# A nanobody against a DUF4089 domain-containing protein from Azospirillum

The site on this Azospirillum DUF4089 domain-containing protein set acidic side chains directly beside aromatic and small nonpolar ones. A binder had to cover the nonpolar surface without stripping water from carboxylates and leaving them unpartnered. All structures and binding outcomes described here came from computation, and none from experiment.

Target sequence: MPIRYDADLARFEAACTVEDALPLAEWLEATAVPRVDLSACTELHTALLQLLMAARPVVAAGPEDAFLGRVIPLPPTGP

Starting nanobody: QVQLVESGGGLVQVGGSLRLSCVVSGSISSTNIMGWYRQAPGKRREMVADIFSSGFTNYAGSVKGRFTISRDNAKKTSYLQMNNVKPEDTGVYYCRLRQRETYWGQGTQVTVSS

Here is the predicted structure of the unmutated complex.
């Protein structure tokens, strides 16, 4: 439930735990241009953060949580 | 070249069961995701279930507990077991393979009748 996969978009919802790491890694490998929506993410296990930092998917929406916003590298918005 | 062929669609009574199969021909990567999507007339195609090469499964809420996705990697086949079907399950069911590229089957019609 915490990560919902829909084609090239993964939606991170609520607390995302270490149990999500293997499917996220597989999805990132199987998806040519992966996109992530972190807006509803409230907790992100370090293993998942490491996967995101390594894969550098397109961030369709950043986290609304202030701490997560500081630790997750986000692409610049706008010019 | 990769091709996906669905089978098993047809008419099924409310509360009944139906099993769909999708056979992949051609090269399949060790890391891949097989899935089933459906589309009712006038509606967008929606995810039904995914199964990852590791066996991890992901279901739409509307089918959880009633449908089961499985795969046989040796046969390059995914299966969708549809139990306790409802009228809202009517639609064209498409299998999908994702392994960097995305491949779709031709679709198979499932019609749930009372």
């Amino acid at each position: 439930m915490p990560i919902r996969y829909d084609a090239d978009l993964a939606r991170f919802e609520a607390a995302c735990t270490v149990e999500d790491a293997l499917p996220l890694a597989e999805w990132l490998e199987a998806t040519a241009v992966p996109r992530v929506d972190l807006s509803a993410c409230t907790e992100l296990h370090t293993a998942l953060l490491q996967l995101l930092m390594a894969a550098r998917p397109v961030v369709a929406a950043g986290p609304e949580d202030a701490f997560l916003g500081r630790v997750i590298p986000l692409p610049p918005t706008g010019p | 070249q990769v091709q996906l062929v669905e089978s098993g669609g047809g008419l099924v009574q409310v509360g009944g069961s139906l099993r769909l199969s999708c056979v992949v021909s051609g090269s399949i990567s060790s890391t891949n995701i097989m899935g089933w999507y459906r589309q009712a007339p006038g509606k967008r195609r929606e995810m039904v279930a995914d199964i990852f090469s590791s066996g991890f499964t992901n279901y739409a809420g509307s089918v959880k507990g009633r449908f089961t996705i499985s795969r046989d990697n040796a046969k390059k086949t995914s299966y969708l077991q549809m139990n306790n079907v409802k009228p809202e399950d009517t639609g064209v069911y498409y299998c999908r393979l994702r392994q960097r590229e995305t491949y779709w089957g031709q679709g198979t019609q499932v019609t749930v009748s009372s």

Residues were numbered sequentially along each chain, without an antibody numbering scheme. On the target, the site comprised a helical face (Pro23, Glu26, Trp27, Glu29 and Ala30), strand residues Tyr5 and Asp6, and loop residues Met1, Ala7, Asp8, Thr31 and Ala32.

The starting binder met the helix with Thr31 and Ile33 of CDR1. From CDR2, Phe52 and Phe56 lay against the target's Tyr5 and Pro23, while Ser53 and Ser54 hydrogen-bonded to its Glu26. Arg98 and Arg100 of CDR3 engaged the helix end and nearby loops. Every swap was made in the binder, and each variant was compared with its parent, the best design up to that point.

## The target helix and its C-terminal end

With arginine in place of Thr31, the first variant lost predicted affinity. The binder's threonine had rested on target Glu26 and Glu29 and hydrogen-bonded to the latter. Arginine kept the packing and formed a salt bridge with Glu29, but the hydrogen bond from binder Arg98 to target Thr31 disappeared. An exposed salt bridge may have been too little compensation for accommodating a long side chain.

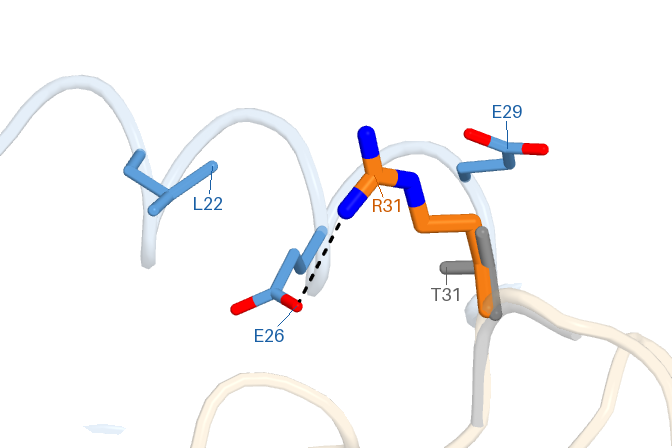
Arginine in place of binder Thr31 near target Glu26 and Glu29, with the old side chain gray, the new one orange and target residues blue. Each close-up shows one of several predicted models, with close polar atoms joined by dashes; the text counts only contacts that most of the models share.

In silico, arginine in place of Ser53 together with valine in place of Phe56 sharply lowered affinity. The variant could not be placed reliably on the target. The swaps removed both a hydroxyl that had bonded to Glu26 and a ring that had covered Tyr5 and Pro23, and either could have been responsible.

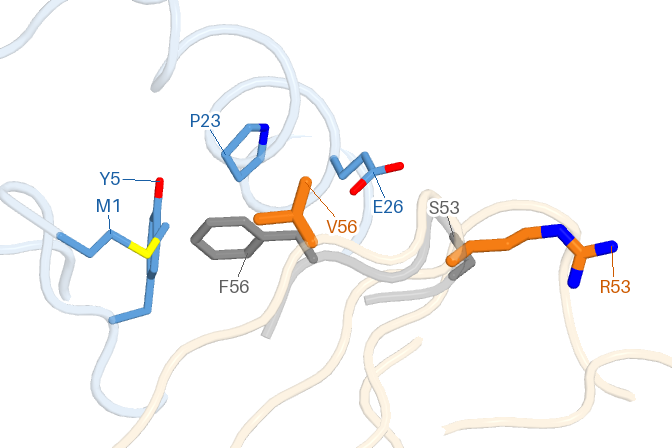
Arginine in place of Ser53 and valine in place of Phe56, with target Met1, Tyr5, Pro23 and Glu26.

A variant with asparagine in place of Ser54 and lysine in place of Arg100 was expected to bind far less avidly than the parent. Ser54 had held target Glu26 through both backbone and side chain, and Arg100 had bonded to the main chain of Glu29 and Ala30. No dependable model of the complex emerged to show which change mattered.

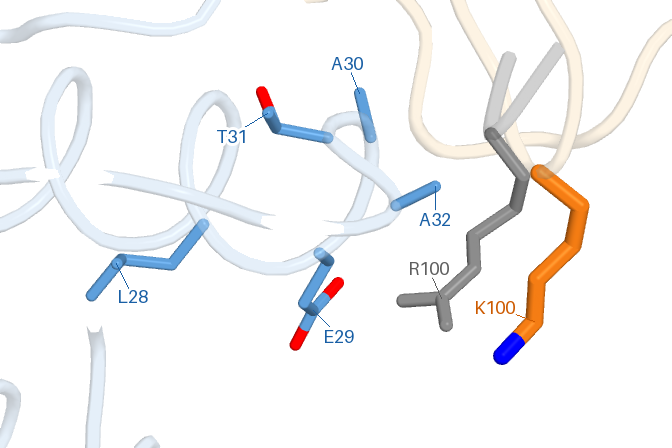
Lysine in place of Arg100, one of the two swaps, beside target Glu29, Ala30 and Thr31.

With lysine in place of Arg100 as the only swap, the binder was predicted to track the parent closely. Lysine preserved the main-chain bonds to target Glu29 and Ala30, packed against Glu29 and also reached the backbone of target Thr31. It was not retained, but its tolerance implicated Asn54, alone or in combination, in the preceding result.

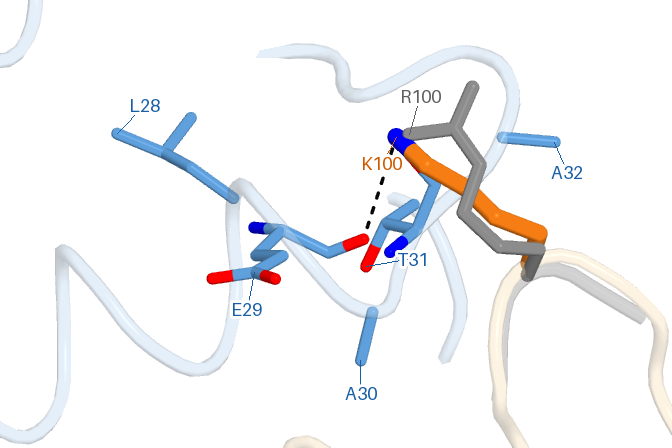
Lysine in place of Arg100, with target residues Leu28 to Ala32.

For glutamate in place of Phe52 with valine in place of Arg100, the computed verdict was much weaker binding. No credible pose was found. Phe52 had sat among target Tyr5, Pro23, Glu26 and Trp27, where a carboxylate would plausibly lose nonpolar contact and repel Glu26. Valine also lacked arginine's side-chain donors, so the two effects could not be separated.

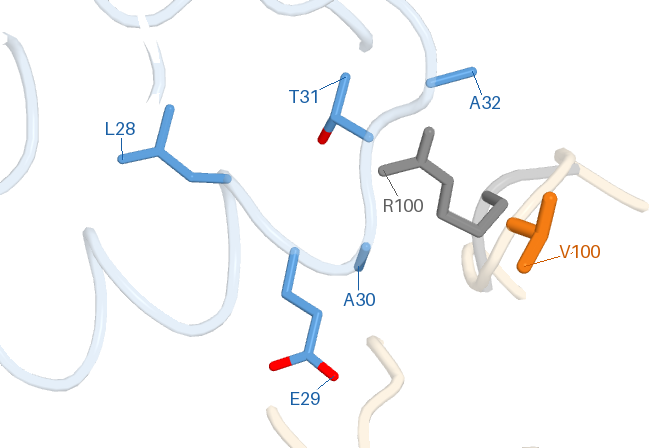
Valine in place of Arg100 near target Glu29 and Ala30, with the variant laid onto the parent's pose.

## Glu26 and the neighboring aromatic patch

The variant with glycine in place of Ser54 was classed as affinity-enhancing in the model and became the parent. Glycine kept the backbone hydrogen bond to target Glu26 but gave up the side-chain one, and binder Arg98 ceased to pack against target Thr31. These losses did not explain the gain. Glycine may have let the CDR2 turn present its backbone with less strain, which would also fit the result with the bulkier asparagine.

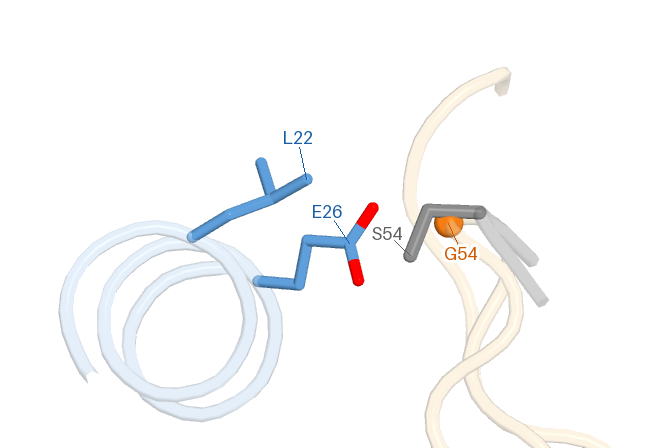
Glycine in place of Ser54, with target Leu22 and Glu26.

Predicted affinity fell as a result of phenylalanine in place of Thr31. The ring still lay against target Glu26 and Glu29 but could not supply threonine's hydrogen bond to Glu29. A large nonpolar group was probably a poor neighbor for these carboxylates.

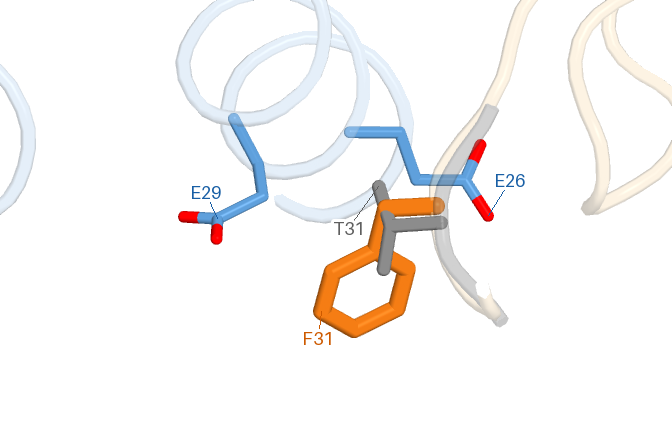
Phenylalanine in place of binder Thr31, with target Glu26 and Glu29.

Tyrosine in place of Phe52, combined with isoleucine in place of Ser53, greatly reduced affinity in silico. The binding mode became uncertain. Isoleucine could not replace serine's bond to target Glu26, and tyrosine added a hydroxyl to the ring that had nestled against Pro23 and Trp27. Neither swap was tested separately.

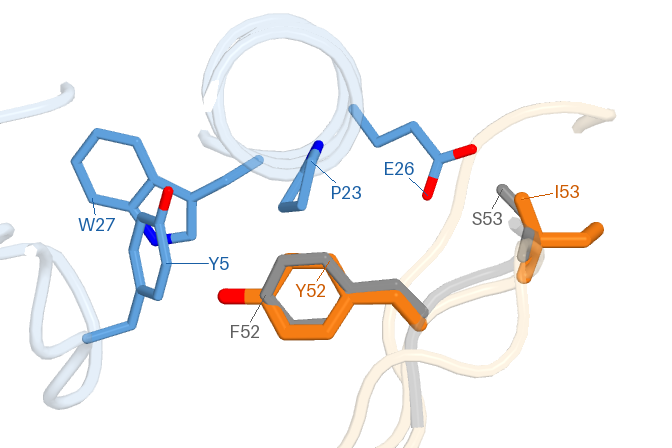
Tyrosine in place of Phe52 and isoleucine in place of Ser53, with target Tyr5, Pro23, Glu26 and Trp27.

The variant with arginine in place of Phe52 was predicted to bind much less avidly than the parent. This single swap was enough to leave the complex without a trustworthy pose. Although arginine was complementary in charge to target Glu26, it apparently could not stand in for a phenyl ring against Tyr5, Pro23 and Trp27.

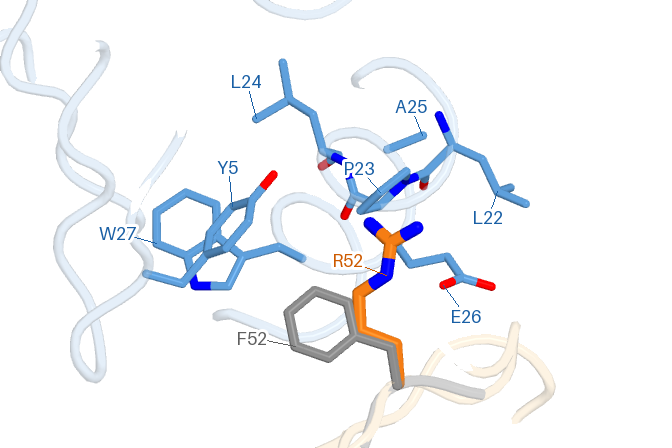
Arginine in place of Phe52 among target Tyr5, Pro23, Glu26 and Trp27, with the variant laid onto the parent's pose.

With tyrosine in place of Phe56, the binder was expected to perform much like the parent. Phenylalanine had touched target Met1, Tyr5 and Pro23 in this parent, and tyrosine kept the latter two. The shared ring seemed to provide the useful contact, and Phe56 stayed.

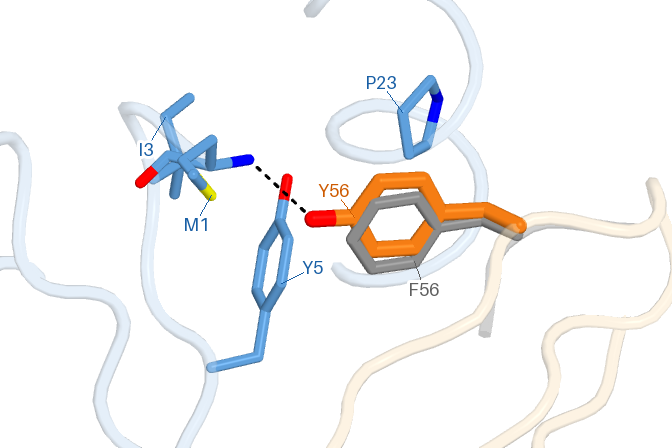
Tyrosine in place of Phe56, with target Met1, Ile3, Tyr5 and Pro23.

## The rim at Glu29

For lysine in place of Arg100, now on the Gly54 parent, the computed verdict was steady binding. Arginine here made only the backbone-to-backbone bond with target Ala30. Lysine kept it, packed against Glu29 and bonded to the main chain of target Glu29 and Thr31. The extra contacts, perhaps too exposed to count, brought no advantage, and Arg100 remained.

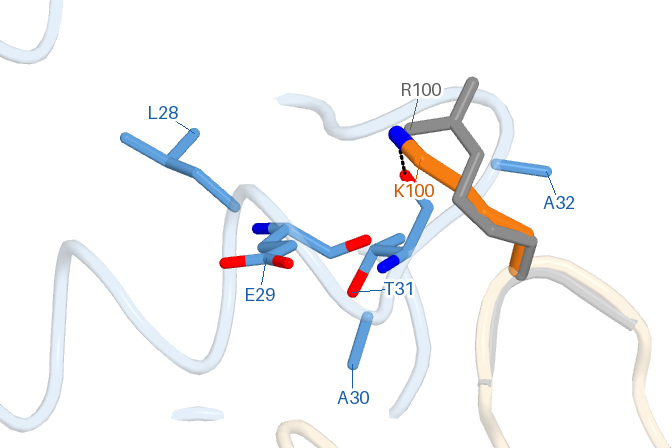
Lysine in place of Arg100 on the Gly54 parent, near target Glu29, Ala30 and Thr31.

Leucine in place of Thr31 was classed as strongly affinity-lowering in the model. Where threonine had fitted against target Glu26 and Glu29, leucine yielded no reliable complex. Arginine, phenylalanine and leucine were all larger than threonine, which suggested a size preference, although the contacts did not reveal why leucine fared worst.

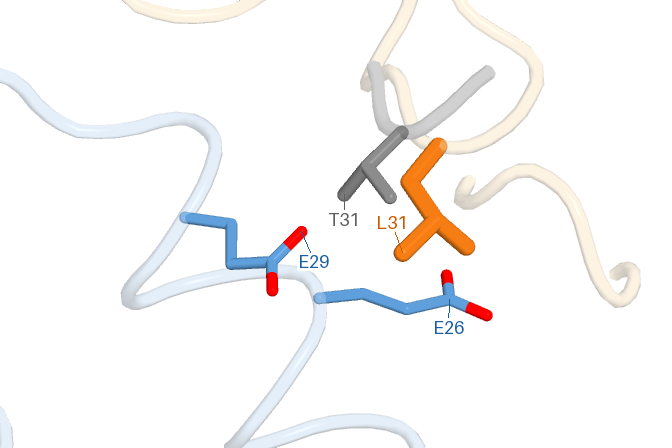
Leucine in place of binder Thr31, with target Glu26 and Glu29.

## The Ala7–Asp8 loop and the CDR2 contacts

As a result of glycine in place of Arg98, predicted affinity rose, and this variant became the parent. Arginine had packed against target Ala7 and bonded to its backbone, whereas glycine only grazed Ala30. Other binder residues took over: framework Tyr37 bonded to the Ala7 backbone, Arg96 packed against Ala7, and Arg100 gained a main-chain bond to target Ala32. Removing the long side chain may have let these neighbors settle closer.

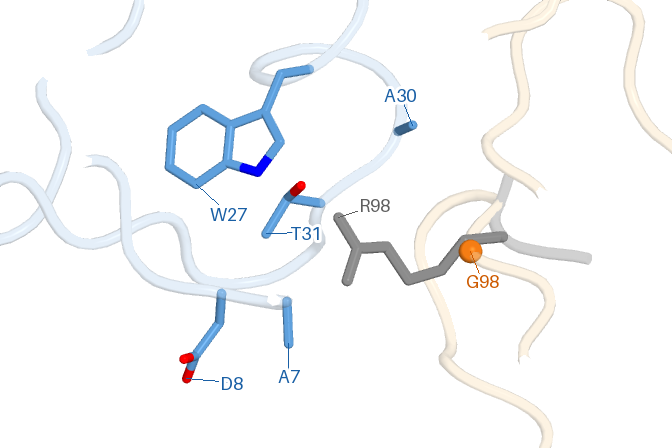
Glycine in place of Arg98, with target Ala7, Asp8, Trp27, Ala30 and Thr31.

Glycine in place of Phe52 with proline in place of Gly98 markedly lowered affinity in silico. No convincing pose remained. Glycine removed the ring that had contacted target Tyr5, Pro23, Glu26 and Trp27, consistent with the other losses at position 52, but proline could also have distorted CDR3.

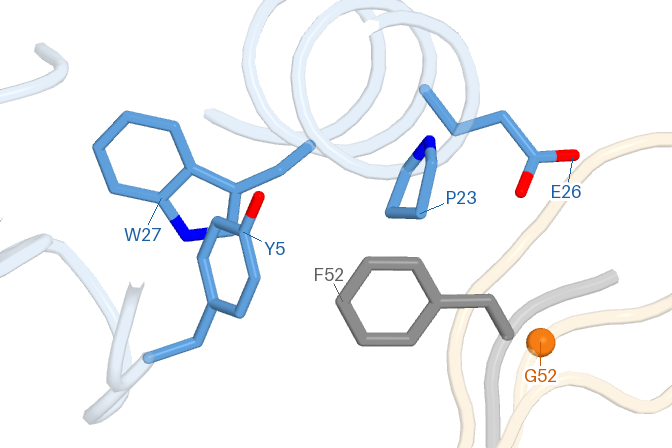
Glycine in place of Phe52 near target Tyr5, Pro23, Glu26 and Trp27, with the variant laid onto the parent's pose.

A variant with arginine in place of Gly98 and aspartate in place of Thr102 was expected to bind more avidly than the parent, and replaced it. The restored Arg98 bonded to the target's Ala7 backbone and Thr31, packed against Ala30 and Thr31, and formed a salt bridge with Asp8. Binder Arg96 also paired with Asp8, while Tyr37 packed against Ala7 and Asn58 against Tyr5. The contacts gained with Gly98 were lost.

Thr102 had made no consistent target contact, and Asp102 lay near the like-charged Asp8, so its own contacts did not explain the gain. Yet Asp102 was the only difference from the earlier Gly54 parent, in which Arg98 had no salt bridge to Asp8. It may have acted indirectly by orienting the arginines.

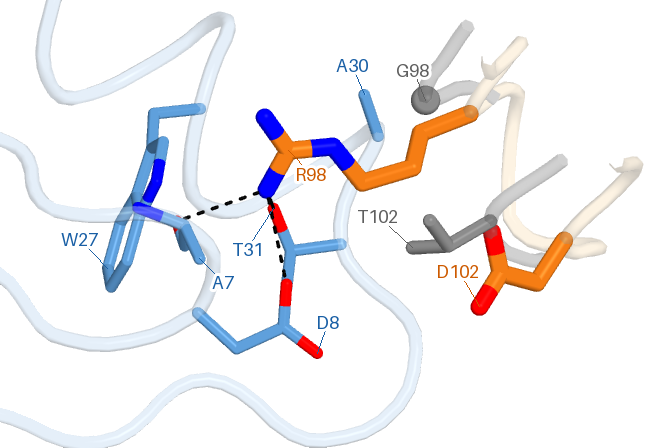
Arginine in place of Gly98 and aspartate in place of Thr102, with target Ala7, Asp8, Ala30 and Thr31.

With lysine in place of Ser53, the binder was predicted to underperform the parent. Serine had hydrogen-bonded to target Glu26, whereas lysine scarcely reached it despite its opposite charge. Together with the paired swaps to arginine and isoleucine, this suggested a need for a short hydrogen-bond donor. Ser53 was kept.

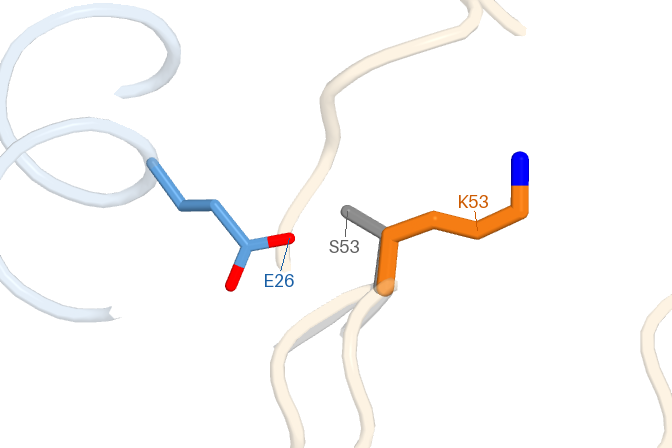
Lysine in place of Ser53, with target Glu26.

## The resulting interface

The best design carried glycine in place of Ser54 and aspartate in place of Thr102, with Arg98 restored. Its interface was modelled with confidence, and its predicted binding was far better than that of the starting nanobody.

Final nanobody: QVQLVESGGGLVQVGGSLRLSCVVSGSISSTNIMGWYRQAPGKRREMVADIFSGGFTNYAGSVKGRFTISRDNAKKTSYLQMNNVKPEDTGVYYCRLRQREDYWGQGTQVTVSS

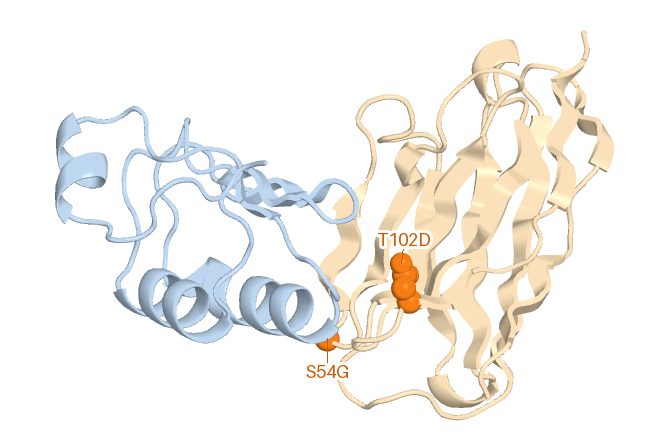
The final complex, with the target pale blue, the binder pale orange and the side chains that differ from the start shown as orange spheres.

The predictions favored an aromatic center, with binder Phe52 against target Tyr5, Pro23, Glu26 and Trp27, and phenylalanine or tyrosine at position 56. Ile33, never varied, covered target Trp27 and Ala30. Around Glu26 and Glu29, they favored small binder residues: threonine at 31, serine at 53 and glycine at 54. At target Asp8, the best arrangement used Arg96 and Arg98 with Asp102 nearby, although glycine had been preferred at 98 while Thr102 was present. Position 100 accepted arginine or lysine, both keeping the main-chain bond to target Ala30.

The predictions argued against losing the phenyl ring at 52, enlarging positions 31 or 53, and adding long cations there merely because the target was acidic.